# Changing a minibinder, round by round

The target is an arrestin C-terminal-like domain-containing protein from Bdelloidea.

Target sequence: MGNTNANSNAPPSPGRWTSSGQDAASKQIHIRTDQANGFYFTGELLTGSVEIPVAYFQNYLNNKNHRKAPDTLIQQLLSNDIVIELVGDAIYSAEVDAAADSDGHSQHQVNVCRQRCFVTLNQESARQSMPSTNQNETSFDQTTTTTTTVARSSDIQTSALPTAIKGIFQLQIPDDLPPSLFNNRPPSVSYTLELNLSSSRYRYQIPLVLSSKGPIPHPTTNVELNNNAINQHNIHLQASTTKRFYRPGEQISVRLNYLNPHQRLIRSITVTLIQFYRVHNDQYRLQLDGKEWTFDLSTMSPQREWVGETLLQLPYQPLQASYSNQSVGTTQRIECELDYRILIELNEKKGDDIHLLLPSILVTYQKGT

Starting binder: MSEEKLKQLEAFIKQFLDGFGFILEQKKKRQKEQLKEEDDDDDDDDFFIFDEEEFTQHKLNILSYFIKQFLS

This is the structural model for those sequences.
């Protein structure tokens, strides 16, 4: 707990006491995406802008024993490429060969994406890269400078450095990236845009949320899903959904029934919509919705048949589409799979339960759904 | 009905904040390890590391947009 995250800039009370934060904002590097919600589909063209205030470098000089003037740093920046990178990282826990007594597991991090593009500077920012003529010609001396160096003061009104270096960028997001996974422990999949100032360790990052577009729905495969199971007491449980492909925010109709010829005591039936996300051999599981039926066990005549129906609610955005990259065999790409399934559980008194897993549903943003 | 949406919203907010907290910690940890590996003098980055405040602001902007979608 020593390095607790409680120090986090949880400025839960914005405007409480950080009046100086407004001054800091005018001196900060800004990376902005044209789609401000930070949610992108893989395969999209991400567009945005960068702004690097000149005051940013003045803060650097004031806080450090810097040996160079701000103009020199700005000129170096303007003469070098400015790069934006989309960086994606997957983090997972894996068993260690030497069964470490501490835990037997280790955390691994794999870079799943490093897509870069160049920032195109605005015309005004680019002018600073042509210094060779501004001093000598003092183009104002075209008024036939008869040497009066003093007169140069009126000619010199050369433009000052810009108050900020501005540019735009376009970045093609690869179309095969795994969707973002938010988790407070492994597994985790995260994406950022990073500003790289050439040949330096300068890094400025903003977060992004990625999803695949999901599978393309086809009428011939958008069919009823079903399964059934029977236990040793001849309770036969059946369940189905009306289709396979769903959009975020859609409701899933689940119909189920049991046959109970020997009138066994059934306590409950639960239906659970579950998201599974696997990174390598590390698995994340989240219950999205559920329904429970509870039966009165005091009755003298348990039902021989029962039918139930319910609607399970898929979350609205930001819901990640179904994803799998198992067909990619490269060691550079970690296996990732995001799967949605419906689990039906029948609880029989005495504990001979039925666990019935429907075939996977497919969540997609693709047209035709 | 709106009770179920509220539960989903609450779970989303918790997952989102916890996940970004984890990501931020991992980046800080990795950065410390890289600094130790390269030169160990650590004179950099006080001024060039993450702007952690701006990273957090973008996190909050993203969260705000998603909450608006839940409420609409």
């Amino acid at each position: 707990m020593g390095n607790t995250n409680a120090n986090s800039n949880a400025p839960p009370s914005p405007g409480r006491w950080t009046s100086s934060g407004q001054d800091a904002a005018s001196k900060q590097i800004h990376i902005r995406t044209d789609q401000a919600n930070g949610f992108y589909f893989t395969g999209e063209l991400l567009t945005g802008s960068v702004e690097i205030p000149v005051a940013y470098f003045q803060n650097y000089l004031n806080n450090k024993n810097h040996r160079k003037a701000p103009d020199t740093l700005i000129q170096q920046l303007l003469s070098n490429d400015i790069v934006i990178e989309l960086v994606g990282d997957a983090i997972y826990s894996a068993e260690v060969d030497a069964a470490a007594d501490s835990d037997g597991h280790s955390q691994h991090q794999v870079n799943v994406c490093r897509q870069r593009c160049f920032v195109t500077l605005n015309q005004e920012s680019a002018r600073q890269s042509m210094p060779s003529t501004n001093q000598n010609e003092t183009s104002f001396d075209q008024t036939t400078t008869t040497t009066t160096t003093v007169a140069r003061s009126s000619d010199i009104q050369t433009s000052a450095l810009p108050t900020a270096i501005k540019g735009i960028f376009q970045l093609q997001i690869p179309d095969d990236l795994p969707p973002s996974l938010f988790n407070n422990r492994p597994p985790s999949v995260s994406y950022t845009l990073e500003l790289n100032l050439s040949s330096s360790r300068y890094r400025y990052q903003i977060p992004l949320v990625l999803s695949s577009k999901g599978p393309i729905p086809h009428p011939t495969t958008n069919v009823e899903l079903n399964n059934n199971a029977i236990n040793q007491h001849n309770i036969h449980l059946q369940a189905s959904t009306t289709k396979r492909f769903y959009r975020p925010g859609e409701q899933i109709s689940v119909r189920l029934n049991y046959l109970n010829p020997h009138q066994r005591l059934i306590r409950s039936i639960t239906v659970t919509l579950i998201q599974f996300y696997r990174v390598h051999n590390d698995q994340y599981r989240l219950q999205l919705d559920g329904k429970e039926w509870t039966f009165d066990l005091s009755t003298m005549s348990p039902q021989r048949e029962w039918v139930g129906e319910t609607l399970l609610q898929l979350p609205y955005q930001p819901l990640q589409a179904s994803y799998s990259n198992q067909s990619v065999g490269t060691t550079q790409r970690i296996e990732c799979e995001l799967d949605y399934r419906i689990l039906i559980e029948l609880n029989e008194k005495k504990g001979d339960d039925i666990h019935l897993l429907l075939p996977s549903i497919l969540v997609t943003y693709q047209k035709g759904t | 009905m709106s009770e179920e949406k509220l539960k989903q919203l609450e779970a989303f907010i918790k997952q989102f904040l916890d996940g970004f907290g984890f990501i931020l910690e991992q980046k800080k940890k990795r950065q410390k390890e890289q600094l130790k590996e390269e030169d160990d003098d650590d004179d950099d980055d006080d001024f060039f590391i993450f702007d952690e405040e701006e990273f957090t602001q973008h996190k909050l902007n993203i969260l705000s947009y998603f909450i608006k979608q839940f409420l609409s």

All structures and effects of sequence changes described here come from computed predictions, not measurements.

## Round 1

Binder Arg30 forms a salt bridge with target Asp89, and binder Phe55 rests on target Ile206 and Pro207. Does p.Arg30Lys/p.Phe55Ser make a better or a worse predicted binder?

A worse one, with no reliable placement on the target. Lysine keeps the charge, so losing the hydrophobic ring seems the likelier cause, though neither change is tested alone.

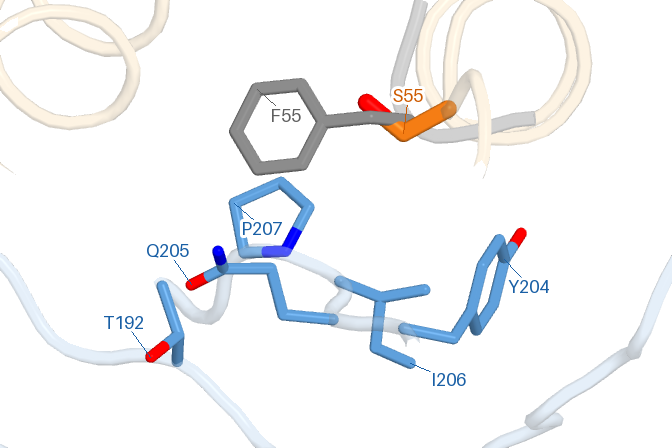
Binder p.Phe55Ser, old side chain gray and new orange, with target Ile206, Pro207 and neighbours in blue. Throughout, dashed lines are the polar contacts of just the one model drawn; the discussion ignores those that don't recur across predictions.

## Round 2

Binder Gln8, Ile23 and Gln69 touch target Pro315, Ser190 and Gln317 respectively, while binder Phe47 meets target Tyr60 and Tyr202. Would p.Gln8Val/p.Ile23Trp/p.Phe47Leu/p.Gln69Ile bind more weakly than the running best, or more strongly?

Far more weakly, the prediction says, and no dependable pose emerges. Crowding by tryptophan or lost aromatic packing could contribute.

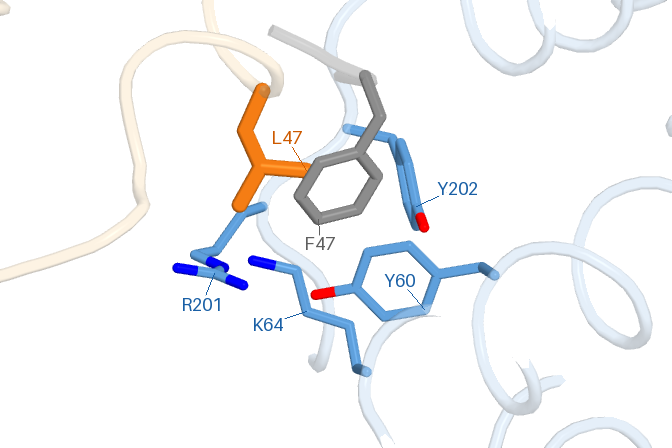
Binder p.Phe47Leu with target Tyr60 and Tyr202.

## Round 3

Binder Lys27 hydrogen-bonds to target Gln205, and binder Glu38 grazes target Arg201. Does p.Lys27Ser/p.Glu38Asn improve predicted binding, or is it a liability?

It is a large liability, leaving the binder's position uncertain. Serine is probably too short to reach target Gln205, and asparagine removes a charge that may attract the arginine.

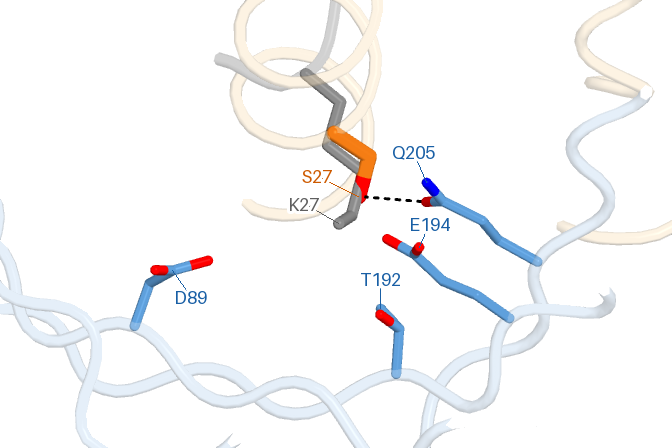
Binder p.Lys27Ser with target Asp89, Glu194 and Gln205.

## Round 4

Binder Asp43 skims target Lys64. Binder His58 hydrogen-bonds to the target's Ile31 backbone and lies against its Ile206 and Pro207. Does p.Asp43Leu/p.His58Phe hurt or help predicted binding?

It hurts, and the complex cannot be modelled confidently. Phenylalanine cannot make histidine's hydrogen bond, though losing aspartate's charge may also matter.

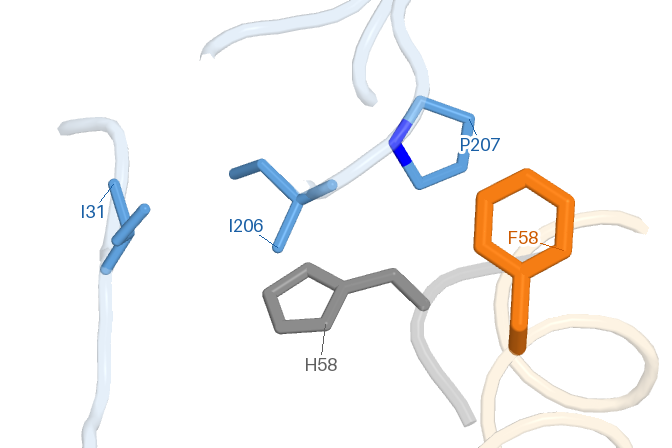
Binder p.His58Phe, overlaid on the earlier pose, with target Ile31, Ile206 and Pro207.

## Round 5

Binder Lys5 leans on target Tyr316, while binder Gln15 hydrogen-bonds to the target's Tyr284 and Phe182 backbone. Is the binder expected to be better or worse with p.Lys5Arg/p.Gln15Arg?

Neither; it stays comparable, and the changes are not kept. In a shifted pose, binder Arg5 still meets target Tyr316, and binder Arg15 lies against target Leu286, perhaps offsetting the lost hydrogen bonds.

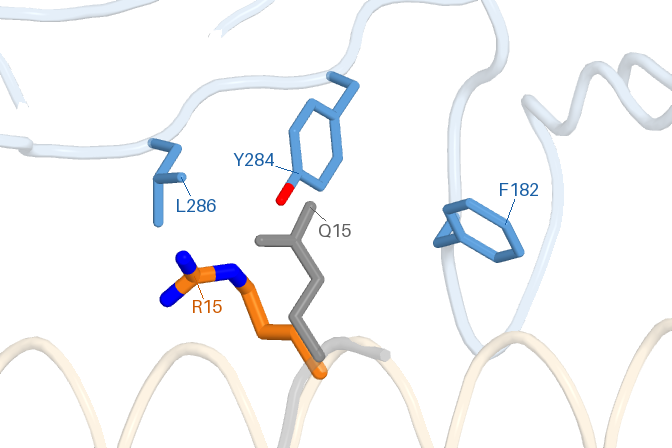
Binder p.Gln15Arg with target Phe182, Tyr284 and Leu286.

## Round 6

Binder Phe48 brushes target Arg201 through Arg203, and binder Glu52 has no steady partner. Binder Glu54 hydrogen-bonds to target His30 and Tyr204, while binder Ile62 covers target Gly38, Pro207 and Val209. Would p.Phe48Ile/p.Glu52Leu/p.Glu54Gln/p.Ile62Met make binding weaker or stronger?

Weaker, as modelled. Binder Ile48 and Leu52 contribute little contact. Binder Gln54 now bonds to the target's Ile29 backbone, and binder Met62 meets target Asn37, Gly38, Pro207 and Leu208. Binder His58 loses its bond to target Ile31, so disrupted polar contacts may outweigh the new packing.

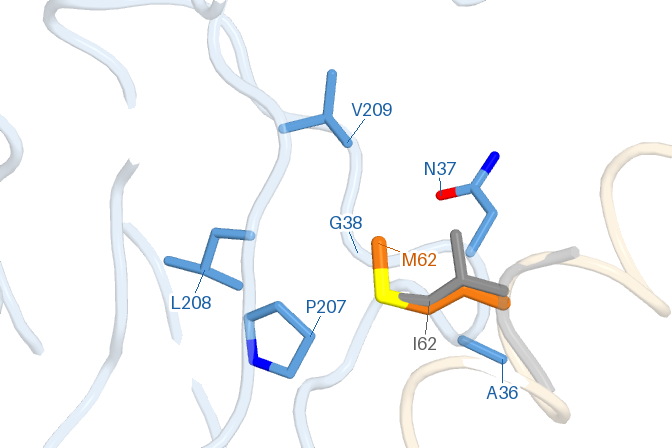
Binder p.Ile62Met with target Asn37, Gly38 and Pro207 through Val209.

## Round 7

Binder Gly19 lightly touches target Phe182 and Asn183, and binder Phe20 meets target Phe182 and Pro207. Binder Ile23 and Tyr65 contact target Ser190 and Asn37 respectively. Is p.Gly19Ala/p.Phe20Val/p.Ile23Gly/p.Tyr65Phe a predicted improvement or a liability?

A serious liability, with no trustworthy pose. Valine and glycine offer less packing surface, and the new glycine may loosen the first helix.

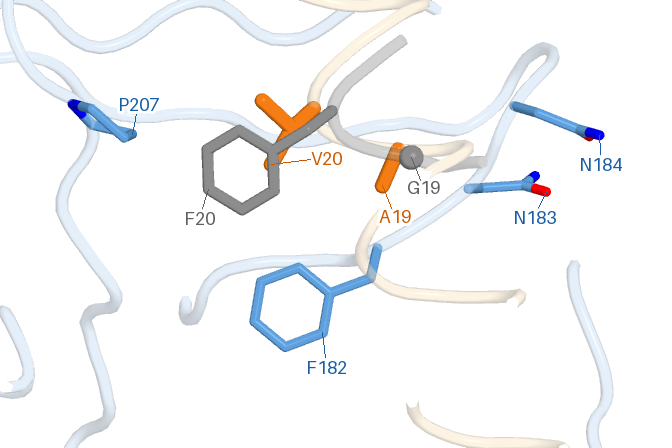
Binder p.Gly19Ala/p.Phe20Val with target Phe182, Asn183, Asn184 and Pro207.

## Round 8

Binder Phe12 rests on target Pro318, binder Gly19 grazes target Phe182 and Asn183, and binder Lys27 bonds to target Gln205. Binder Glu52 lacks a regular contact. Is p.Phe12Ile/p.Gly19Leu/p.Lys27His/p.Glu52Leu expected to hurt or help binding?

It hurts badly, and no clear placement results. Leucine may not fit where glycine sits. As in round 3, losing binder Lys27 is a suspect, but its effect is not isolated.

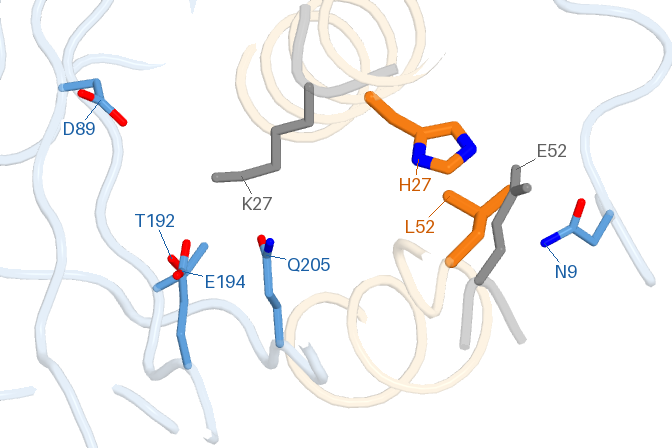
Binder p.Lys27His/p.Glu52Leu, overlaid on the earlier pose, with target Asn9, Asp89, Glu194 and Gln205.

## Round 9

Binder Glu4 sits near the like-charged target Asp289, and binder Gln15 bonds to target Phe182 and Tyr284. Binder Asp44 has no lasting contact, while binder Phe66 meets target Phe39 and Pro318. Does p.Glu4Arg/p.Gln15Trp/p.Asp44Lys/p.Phe66Met give a better or a worse predicted binder?

A worse one, whose pose is unresolved. Any relief of repulsion may be outweighed by the other changes, such as bulky tryptophan replacing a hydrogen-bonded glutamine.

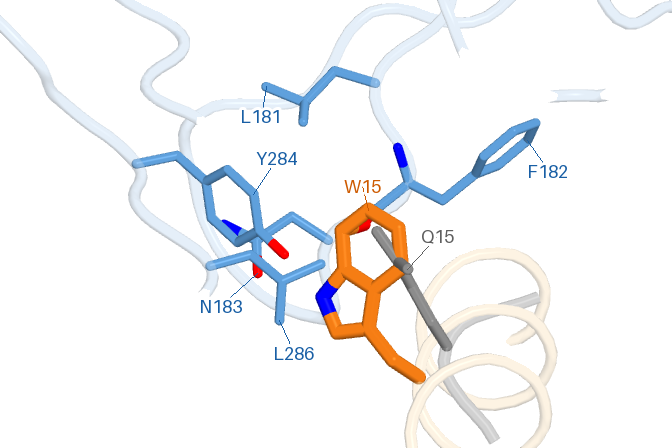
Binder p.Gln15Trp with target Phe182, Tyr284 and Leu286.

## Round 10

Binder Glu4 still faces target Asp289, and binder Lys59 just reaches target Pro207. Would p.Glu4Leu/p.Lys59Ser bind more weakly or more strongly?

More strongly, by prediction, and it becomes the running best. Binder Leu4 settles against target Asp289 and Gln313, while binder Ser59 remains marginal. Binder Ile62 gains target Asn37, and binder Phe20 loses its packing. Trading charge repulsion for leucine's contacts plausibly explains the gain, though serine may contribute.

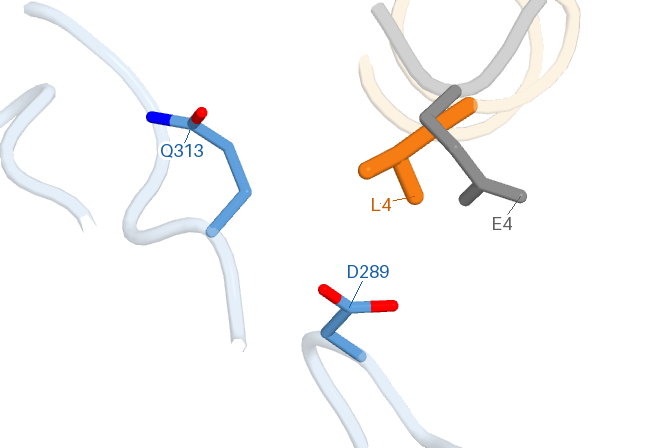
Binder p.Glu4Leu with target Asp289 and Gln313.

## Round 11

Binder Ile23 lies on Ser190 in a target strand, and binder Phe70 has no consistent target contact. Does p.Ile23Gln/p.Phe70Ala improve modelled binding, or is it a liability?

It improves it, and both changes carry forward. The pose shifts, but binder Gln23 still meets target Ser190 and binder Ala70 stays uninvolved. The contacts do not explain the gain, although glutamine may better suit a polar neighbour.

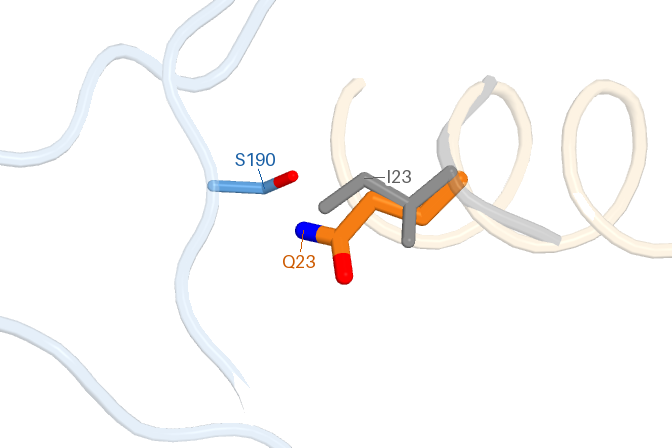
Binder p.Ile23Gln with target Ser190.

## Round 12

Binder Lys5 touches target Tyr316, while binder Lys7 has no stable partner. Binder Phe22 nestles among target Ile91, Asn184, Arg185, Pro186 and Ser188, and binder His58 meets target Ile206 and Pro207. Does p.Lys5Val/p.Lys7Leu/p.Phe22Met/p.His58Val hurt or help computed binding?

It hurts. Both valines keep the old partners as the pose moves, but binder Met22 loses target Pro186 and Ser188, and binder Gln26 loses target Ile91 and Gln107. A broad ring probably fills this site better than a flexible chain.

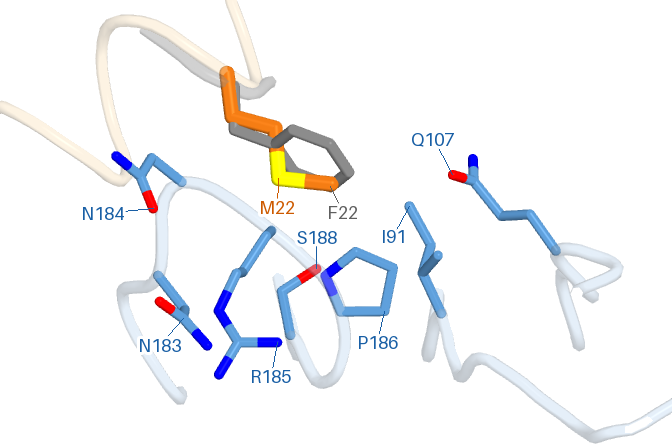
Binder p.Phe22Met with target Ile91, Asn184, Arg185, Pro186 and Ser188.

## Round 13

Binder Asp46 contacts target Arg201, partly through a backbone hydrogen bond, and binder Phe48 lies on target Arg203. Binder Phe66 meets target Phe39 and Pro318, while binder Gln69 skims target Asn37 and Gln317. Does p.Asp46Leu/p.Phe48Asn/p.Phe66Leu/p.Gln69Leu make a better or a worse predicted binder?

A better one, and the new running best. In an altered pose, binder Leu46 rests on target Phe57 and makes a backbone hydrogen bond to target Tyr60. Binder Asn48 only brushes target Arg201, binder Leu66 keeps the old partners, and binder Leu69 presses against target Gln317. Pairing leucine with the target's aromatic helix may help, but no single change can be credited.

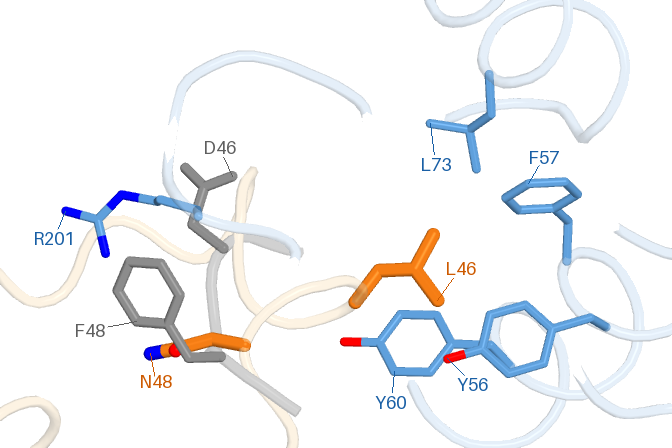
Binder p.Asp46Leu/p.Phe48Asn, the old binder overlaid on the new pose, with target Phe57, Tyr60 and Arg201.

## Round 14

Binder Phe16 sits against target Phe182, and binder Gln31 has no persistent contact. Would p.Phe16Tyr/p.Gln31Tyr make predicted binding weaker or stronger?

Probably neither; it is roughly equal, so the running best stands. Despite a shift in pose, binder Tyr16 keeps target Phe182 and binder Tyr31 finds no steady partner. Retaining the ring presumably preserves the packing.

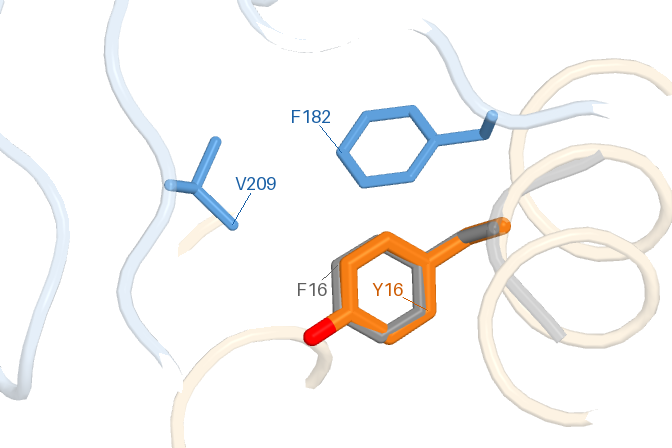
Binder p.Phe16Tyr with target Phe182 and Val209.

## What the predictions favor

The best design combines rounds 10, 11 and 13 and is predicted to bind far better than the start.

Final binder: MSELKLKQLEAFIKQFLDGFGFQLEQKKKRQKEQLKEEDDDDDDDLFNIFDEEEFTQHSLNILSYLIKLALS

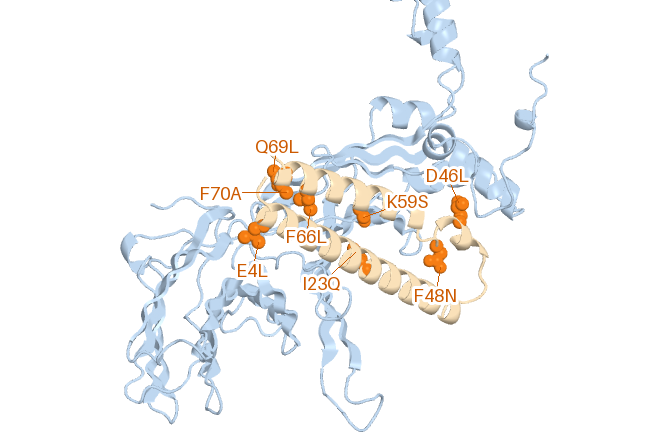
The final complex, target pale blue and binder pale orange, with side chains that differ from the start as orange spheres.

On the binder's first helix, the predictions favor aromatic rings at 12 and 16 against target Phe182, and at 22 between target Ile91 and the Asn184 to Pro186 loop. Long polar side chains accompany them: binder Gln15, Gln26, Lys27 and Arg30 hydrogen-bond to target Tyr284, Gln107, Gln205 and Gln109 respectively. The best design also has uncharged leucine at 4 and glutamine at 23.

In the binder's middle, acidic residues at 38 and 44 pair with target Arg201, while hydrophobic ones at 46 and 47 meet target Phe57 and Tyr202. On the third helix, binder Phe55, His58 and Ile62 pack around target Pro207, and binder Tyr65 and Leu66 cover target Phe39.

The predictions appear to disfavor an acid beside target Asp289, replacing binder Lys27 or His58, removing the rings at binder positions 22 and 55, and enlarging binder Gly19. Each caution is an inference, because every round combines changes.